On the YgjP-like metallopeptidase domain-containing protein from the Parcubacteria group, the surface covered by this nanobody is made of helices and neighbouring loops. Aromatic and aliphatic side chains lie there beside arginines, histidines and a lysine. All structures and outcomes here come from computation, and none has been measured.

The target sequence is: MWFVRGKKKVARRQSRRAPARDAHYAEYKEHAREIITARVAYWNQTYQFSYGRIAIKNQRRCWGSCSEKQNLNFNYKIIFLPEALMDYVVVHELCHLAELNHSKHFWAEVAKSFPEYKEHARHLERITHVPARGFPSSVVATQEILA

The starting nanobody is: EVQLVESGGGLVQPGGSLRLSCAASGRTSDLIDMAWFRQAPGQEREFVAGIYVNIGGTLYADSVRGRFTNSRDNSKNTLYLQMNSLRAEDTAVYYCAASENILEEDEWDPSEFAYWGQGTLVTVSS

A model of the two together, with the target as the first chain:
Amino acid sequence: MWFVRGKKKVARRQSRRAPARDAHYAEYKEHAREIITARVAYWNQTYQFSYGRIAIKNQRRCWGSCSEKQNLNFNYKIIFLPEALMDYVVVHELCHLAELNHSKHFWAEVAKSFPEYKEHARHLERITHVPARGFPSSVVATQEILA
Amino acid sequence: EVQLVESGGGLVQPGGSLRLSCAASGRTSDLIDMAWFRQAPGQEREFVAGIYVNIGGTLYADSVRGRFTNSRDNSKNTLYLQMNSLRAEDTAVYYCAASENILEEDEWDPSEFAYWGQGTLVTVSS
């Protein structure tokens, strides 16, 4: 029986990691929703942005995202990060409500809460279980390419 | 750089209790996961108990669940392992470990931990 990741016809009993990961996400999802929702509300006192819904995700490649429809998505695992780093992710996604791209204006908004955002972005890049193309590497690398 | 120092090991009779401590020092603010491992003579290091540093959530190997309690004192950067109802098979060197990475949910493997203490010996013998 063959394991076929991401395919429609999937051989059964291929990966023990998928059930374990799904169980872990199910165990922590609502705790993560509670924490993240509270942190969004807390930081949004500074910004006063309007947003749609908050979704708690189980993605391997992304810490967070913000859609054009103003929905905020967060990986449930950000609750395991050091507290300042979790809050940095929250503020990063909040600031996308003002600027979807990583412009100078976007970073000015982030800097209101995290003037040391470059250090936080580099820290997130070093954490091995989150893809480099996600949230912070494109930000730091893009803004610091020539440096 | 993080340094870990274990203490509290010793000789105890079956059914007895022991409390291990792991003092962490250095740049500890970046730690994400901490764990206890143990190694009996002739055996591989095995996972005993873990803790998510930020939220305090704990996990346990099946062989110790219900008997051991993992906890952390954030003010002292100290991880504790309360071991109750000790058995002969609990005899091992106990190691404290720490990681700055998020671990996979079911793979708290020694290779995932960058920082290790020197170990403390626990002997359970009548």

Positions are numbered sequentially along each chain, without an antibody numbering scheme. Every swap is in the nanobody, and each trial is compared with the baseline, the best design so far. At the start, CDR1 rests against the target's P82, H123 and I127. CDR2 covers the target's Y28, I79 and F80, while CDR3 combines a nonpolar contact through I102 with glutamates that reach the basic residues.

Trial 1 is I32W+I102L+E107W. In CDR1, I32 touches the target's P82 and I127. In CDR3, I102 lies against the target's W63, K77, L81 and I127, with a backbone hydrogen bond to H129, and E107 forms a salt bridge with the target's R17. The variant is predicted to bind far worse and has no reliable pose. Tryptophan may be too large at 32, or leucine wrongly branched at 102, but the effects cannot be separated.

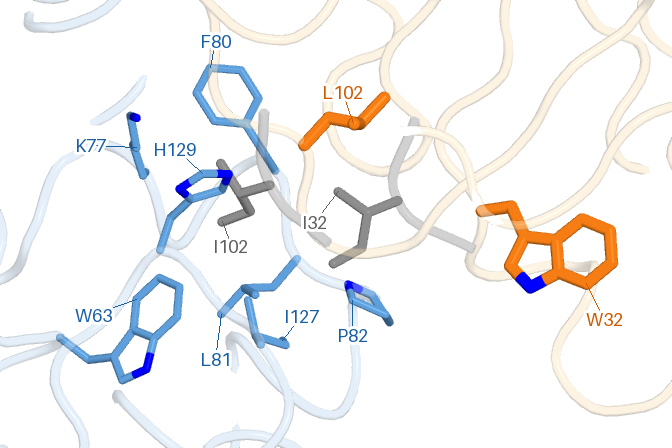
Nanobody swaps I102L and I32W, old side chains gray and new ones orange, with target residues including W63, P82 and I127 in blue. Each close-up shows one of several predicted models, with close polar atoms joined by dashes; the discussion ignores those that don't recur across predictions.

Trial 2, G57D+E100K+I102P, changes the same isoleucine in CDR3, along with G57, which grazes the target's Y28, and E100, which grazes its I127. Predicted binding is much worse, and no dependable placement emerges. Proline would restrict the loop and offer less nonpolar reach, while lysine brings positive charge toward a basic surface. Either could contribute, as could the loss of a flexible glycine.

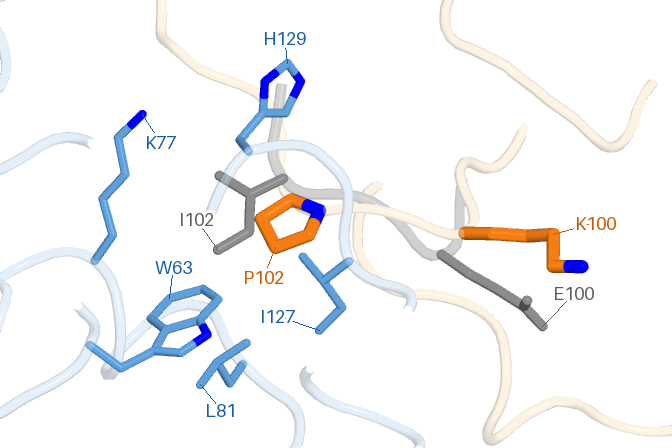
I102P and E100K with the target's W63, K77, L81 and I127.

Trial 3 tests I32M+N54M. Besides changing I32, it replaces a CDR2 asparagine that touches the target's L81 and hydrogen-bonds to the backbone of I79 and L81. This design is expected to bind far worse, with its position on the target unresolved. Methionine cannot reproduce an amide's hydrogen bonds, which is a plausible cause, though the swap at 32 may also matter.

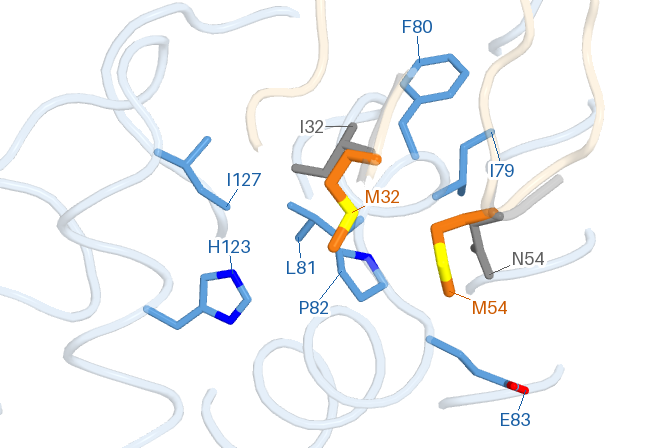
N54M and I32M beside the target's I79, L81, P82 and I127.

Trial 4 takes E107W alone, replacing the glutamate paired with the target's R17. Predicted binding is about the same, and the baseline stays. The tryptophan finds no lasting partner, and the nanobody's I102 loses its backbone bond to the target's H129. Both interactions therefore seem dispensable, and the loss in trial 1 more likely involves position 32 or 102.

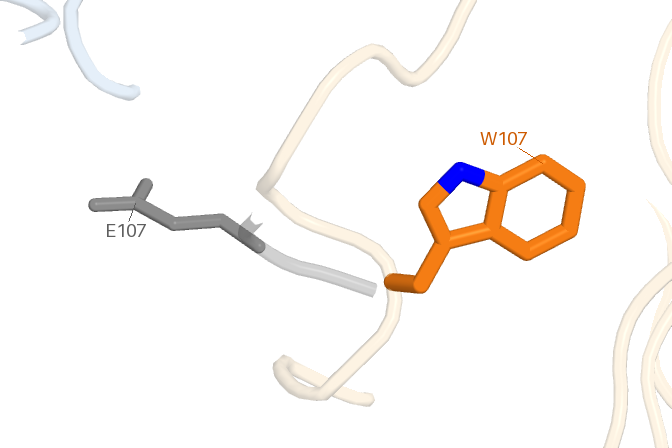
E107W, with no target residue near enough to be drawn.

Trial 5 makes L103E+E105Y in CDR3. L103 only brushes the target's H129, whereas E105 lies against its R21 and H24, hydrogen-bonds to Y76 and forms a salt bridge with K77. The pair is predicted to bind much worse and yields no trustworthy pose. A bulky, neutral ring may fit poorly where the glutamate sat, or the new charge at 103 may disturb the loop.

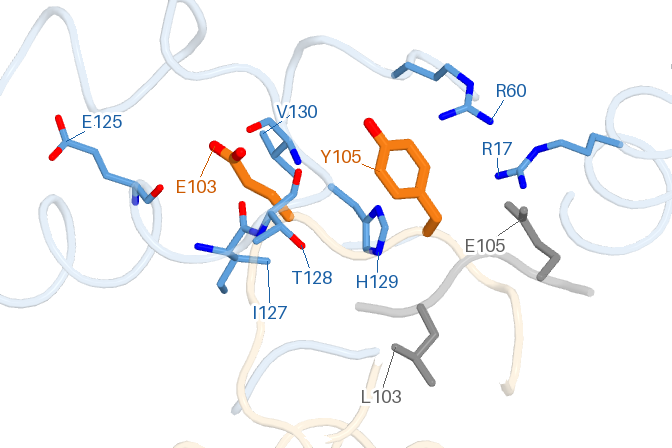
E105Y and L103E with target residues including R17, R60 and H129.

Trial 6, E112D, shortens a CDR3 glutamate that has no regular contact with the target. The design is predicted to bind better and becomes the baseline. The aspartate has no regular contact either, but the nanobody shifts, and its I102 gives up the contact with the target's K77 and the backbone bond to H129. These changes do not explain the gain, which may come indirectly from the shape of the loop.

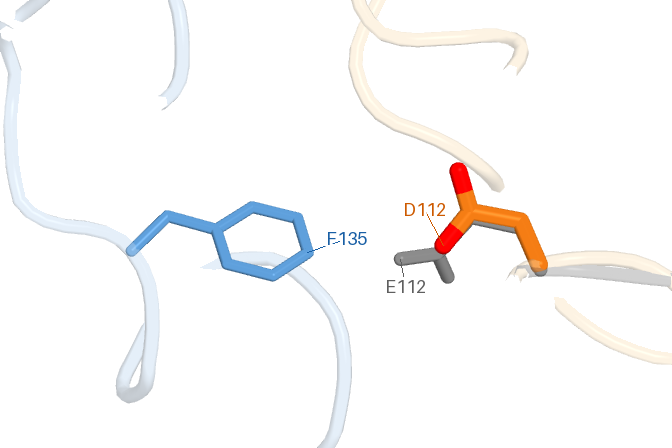
E112D and the target's F135.

Trial 7 is Y52D+E104D. Y52, in CDR2, hydrogen-bonds to the target's H24 and rests against its Y28 and F80. In this baseline, E104 forms a salt bridge with the target's R60. The prediction is for far worse binding, without a credible pose. Placing a small charged group where a ring met other rings is probably costly, and the shorter acid at 104 may also reach less well.

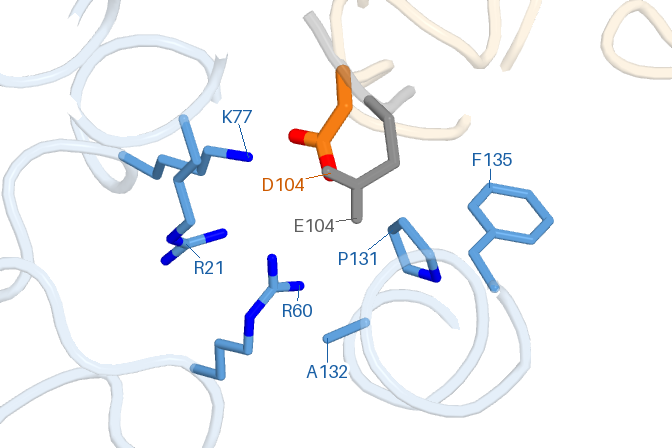
E104D with the target's R21, R60 and K77.

Trial 8, Y52F, keeps that ring and removes only the hydroxyl that bonds to the target's H24. Even so, the nanobody is predicted to bind far worse and cannot be placed with confidence. Since nothing else is swapped, the hydroxyl appears important, probably because its hydrogen bond helps orient CDR2 against the target's aromatic residues.

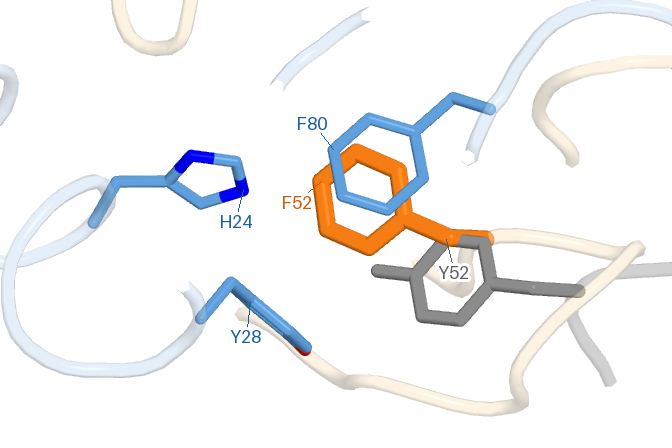
Y52F among the target's H24, Y28 and F80.

Trial 9 combines D33V+E104I. D33, in CDR1, has no persistent target contact, and E104 pairs with the target's R60. Predicted binding is better, so both swaps join E112D in the baseline. V33 makes no persistent contact, while I104 lies against the target's R21 and H24. As the pose shifts, the nanobody's N101 gains a hydrogen bond to the backbone of target T128, and its E105 leaves the target's A20, R21 and H24. Nonpolar contact at 104 may help, but so may an internal effect of the valine.

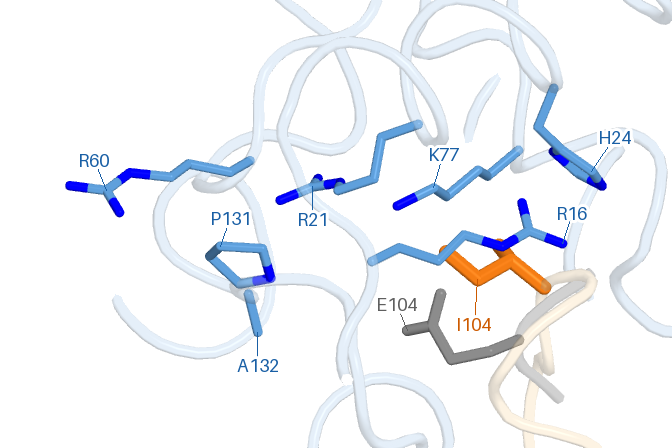
E104I with the target's R21, H24, R60 and K77.

Trial 10, D109N, neutralizes a CDR3 aspartate that makes no consistent contact with the target. The variant is expected to bind much worse. The nanobody moves, its N109 skims the target's R133, and its D112 comes against the target's V130. These contacts offer no clear reason for so large a loss.

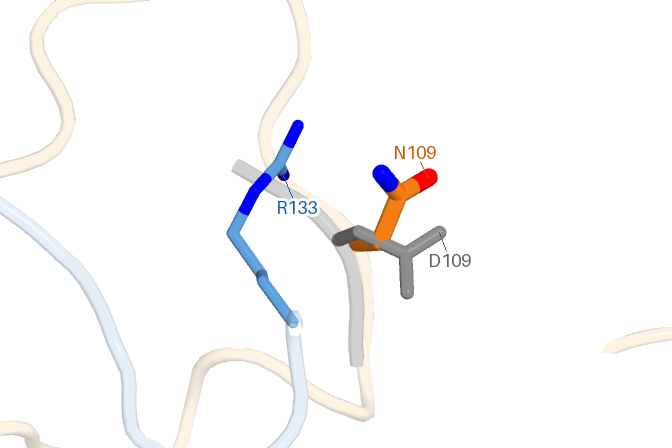
D109N near the target's R133.

Trial 11 is D30Q+E105D. D30, in CDR1, touches the target's H123, while E105 now has no stable partner. Modelled binding is far worse. Q30 leaves H123, and D105 forms a salt bridge with the target's R60. In the shifted pose, Y52 still touches the target's H24 but loses its hydrogen bond, and I32 leaves the target's F80 and P82. The new CDR2 contacts and salt bridge apparently fail to compensate, though either swap could cause the movement.

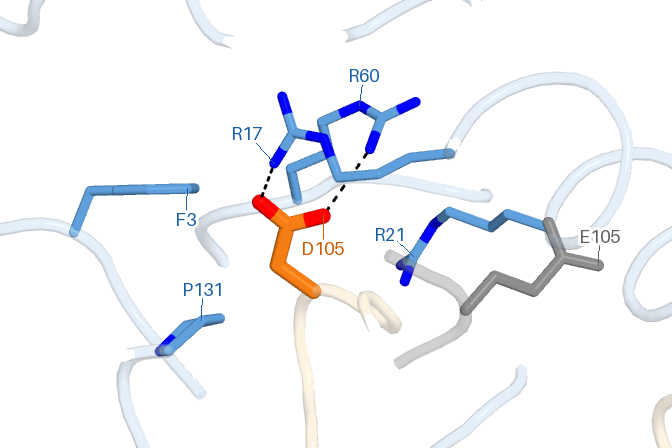
E105D with the target's R17, R21 and R60.

Trial 12, D109G, removes the side chain of the same aspartate tested in trial 10, which has no steady target partner. Predicted binding is essentially unchanged, and the baseline is retained. Glycine also stays clear of the target. Since it too removes the charge, lost charge alone cannot account for the asparagine result.

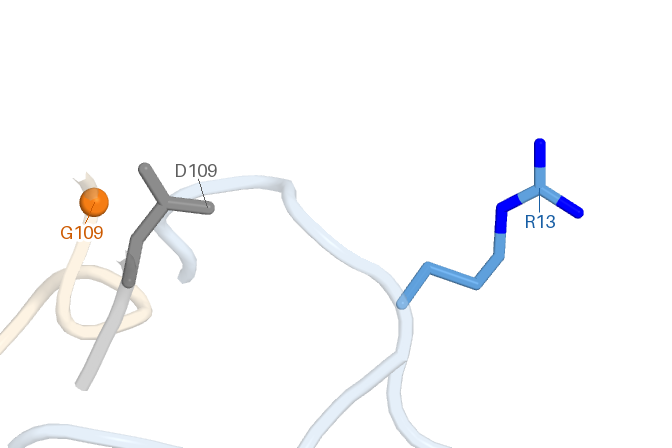
D109G and the target's R13.

Trial 13 makes N101F in CDR3, where the asparagine touches the target's T128 and hydrogen-bonds to both its side chain and its backbone. The result is predicted to bind far worse. The ring settles against the target's I127 and H129, and the nanobody moves. New contacts form through its T58, L59 and I102, but D30, I32 and Y52 lose their respective links to the target's H123, F80 and H24. The bulky ring probably pushes these residues out of register.

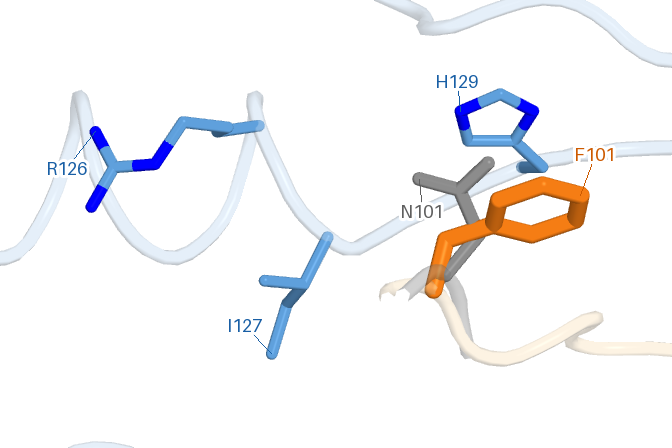
N101F beside the target's R126, I127 and H129.

Trial 14, I102F, enlarges the isoleucine that now touches the target's W63, K77, F80, L81 and I127. This variant is predicted to bind worse. Phenylalanine reaches the target's T128 but leaves W63 and L81. With the pose altered, I32 loses the target's F80, and N54 and N101 lose their bonds to the backbone of target I79 and T128, respectively. The site seems to select for shape as well as nonpolar character.

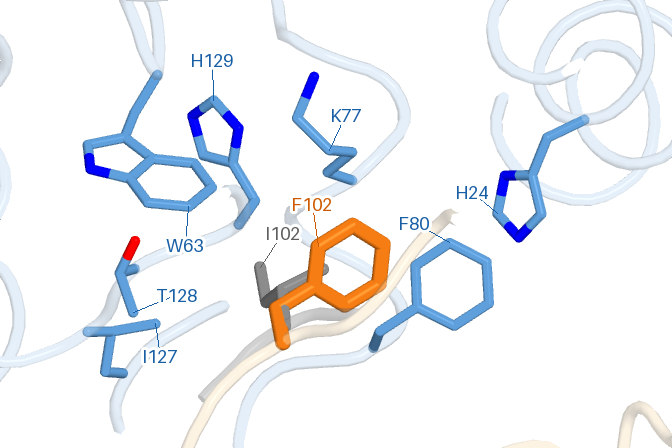
I102F with the target's W63, K77, F80, I127 and T128.

Trial 15 is Y52F+I104P. Y52 still bonds to the target's H24 and lies against its Y28 and F80, while I104 touches the target's R21 and H24. Much worse binding is predicted. F52 retains only F80, and P104 meets the target's R133 instead. The nanobody's E105 regains the target's R21, H24 and K77, while N101 loses its bond to the backbone of target T128. The missing hydroxyl could be enough, given trial 8, so the proline's effect is unknown.

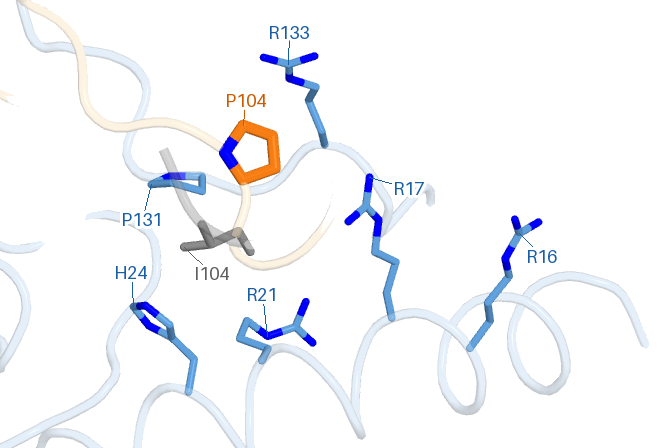
I104P with the target's R21, H24 and R133.

Trial 16 makes S99G+I104E+D106P, all in CDR3. S99 and D106 have no sustained target contact, and I104 rests on the target's R21 and H24. The design is predicted to bind better and becomes the baseline. G99 remains out of contact, and P106 grazes the target's A20. The restored E104 lies against the target's H24 and K77 and forms a salt bridge with K77. Glycine and proline may reshape the loop to present this glutamate differently, but no swap can be credited alone.

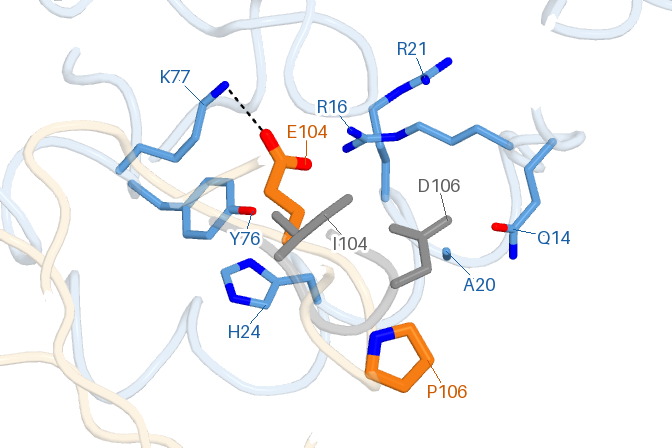
I104E and D106P with the target's A20, H24, Y76 and K77.

This is the best design overall. It carries D33V+S99G+D106P+E112D, with position 104 back to its original glutamate. It is predicted to bind far better than the starting nanobody, and its interface is modelled with confidence.

Its sequence is: EVQLVESGGGLVQPGGSLRLSCAASGRTSDLIVMAWFRQAPGQEREFVAGIYVNIGGTLYADSVRGRFTNSRDNSKNTLYLQMNSLRAEDTAVYYCAAGENILEEPEWDPSDFAYWGQGTLVTVSS

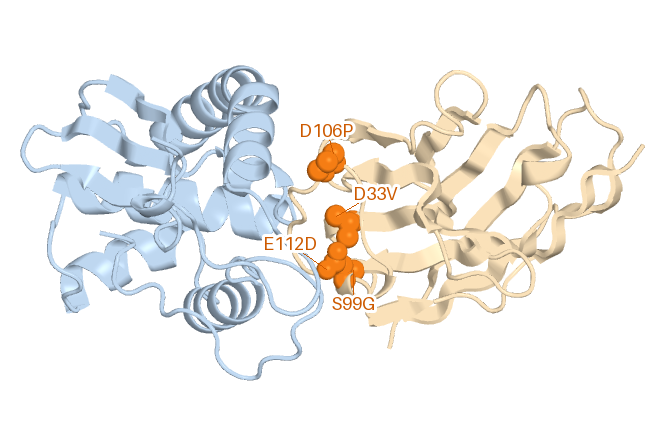
The final complex, with the target pale blue, the nanobody pale orange and side chains that differ from the start as orange spheres.

Against this target, the predictions favor a tyrosine at nanobody position 52, with its ring on the target's Y28 and F80 and its hydroxyl bonded to H24. At 102 they favor isoleucine over phenylalanine for the patch formed by the target's W63, K77 and F80. The best design also uses the amide of N54 to grip the backbone of target I79 and L81, I32 and I55 to cover the nonpolar surface around the target's F80, and D30 to meet its H123, although none of these is tested alone. Position 104 is less restrictive: both isoleucine and glutamate occur in improved designs, with the glutamate pairing with the target's K77 in the best one.

The predictions argue against removing the hydroxyl at 52, placing phenylalanine at 101 or 102, or putting asparagine at 109. New contacts are a poor guide when they come at the expense of the CDR1 and CDR2 anchors. None of the retained swaps makes substantial contact with the target, which suggests keeping the anchoring side chains and adjusting the loop residues that position them.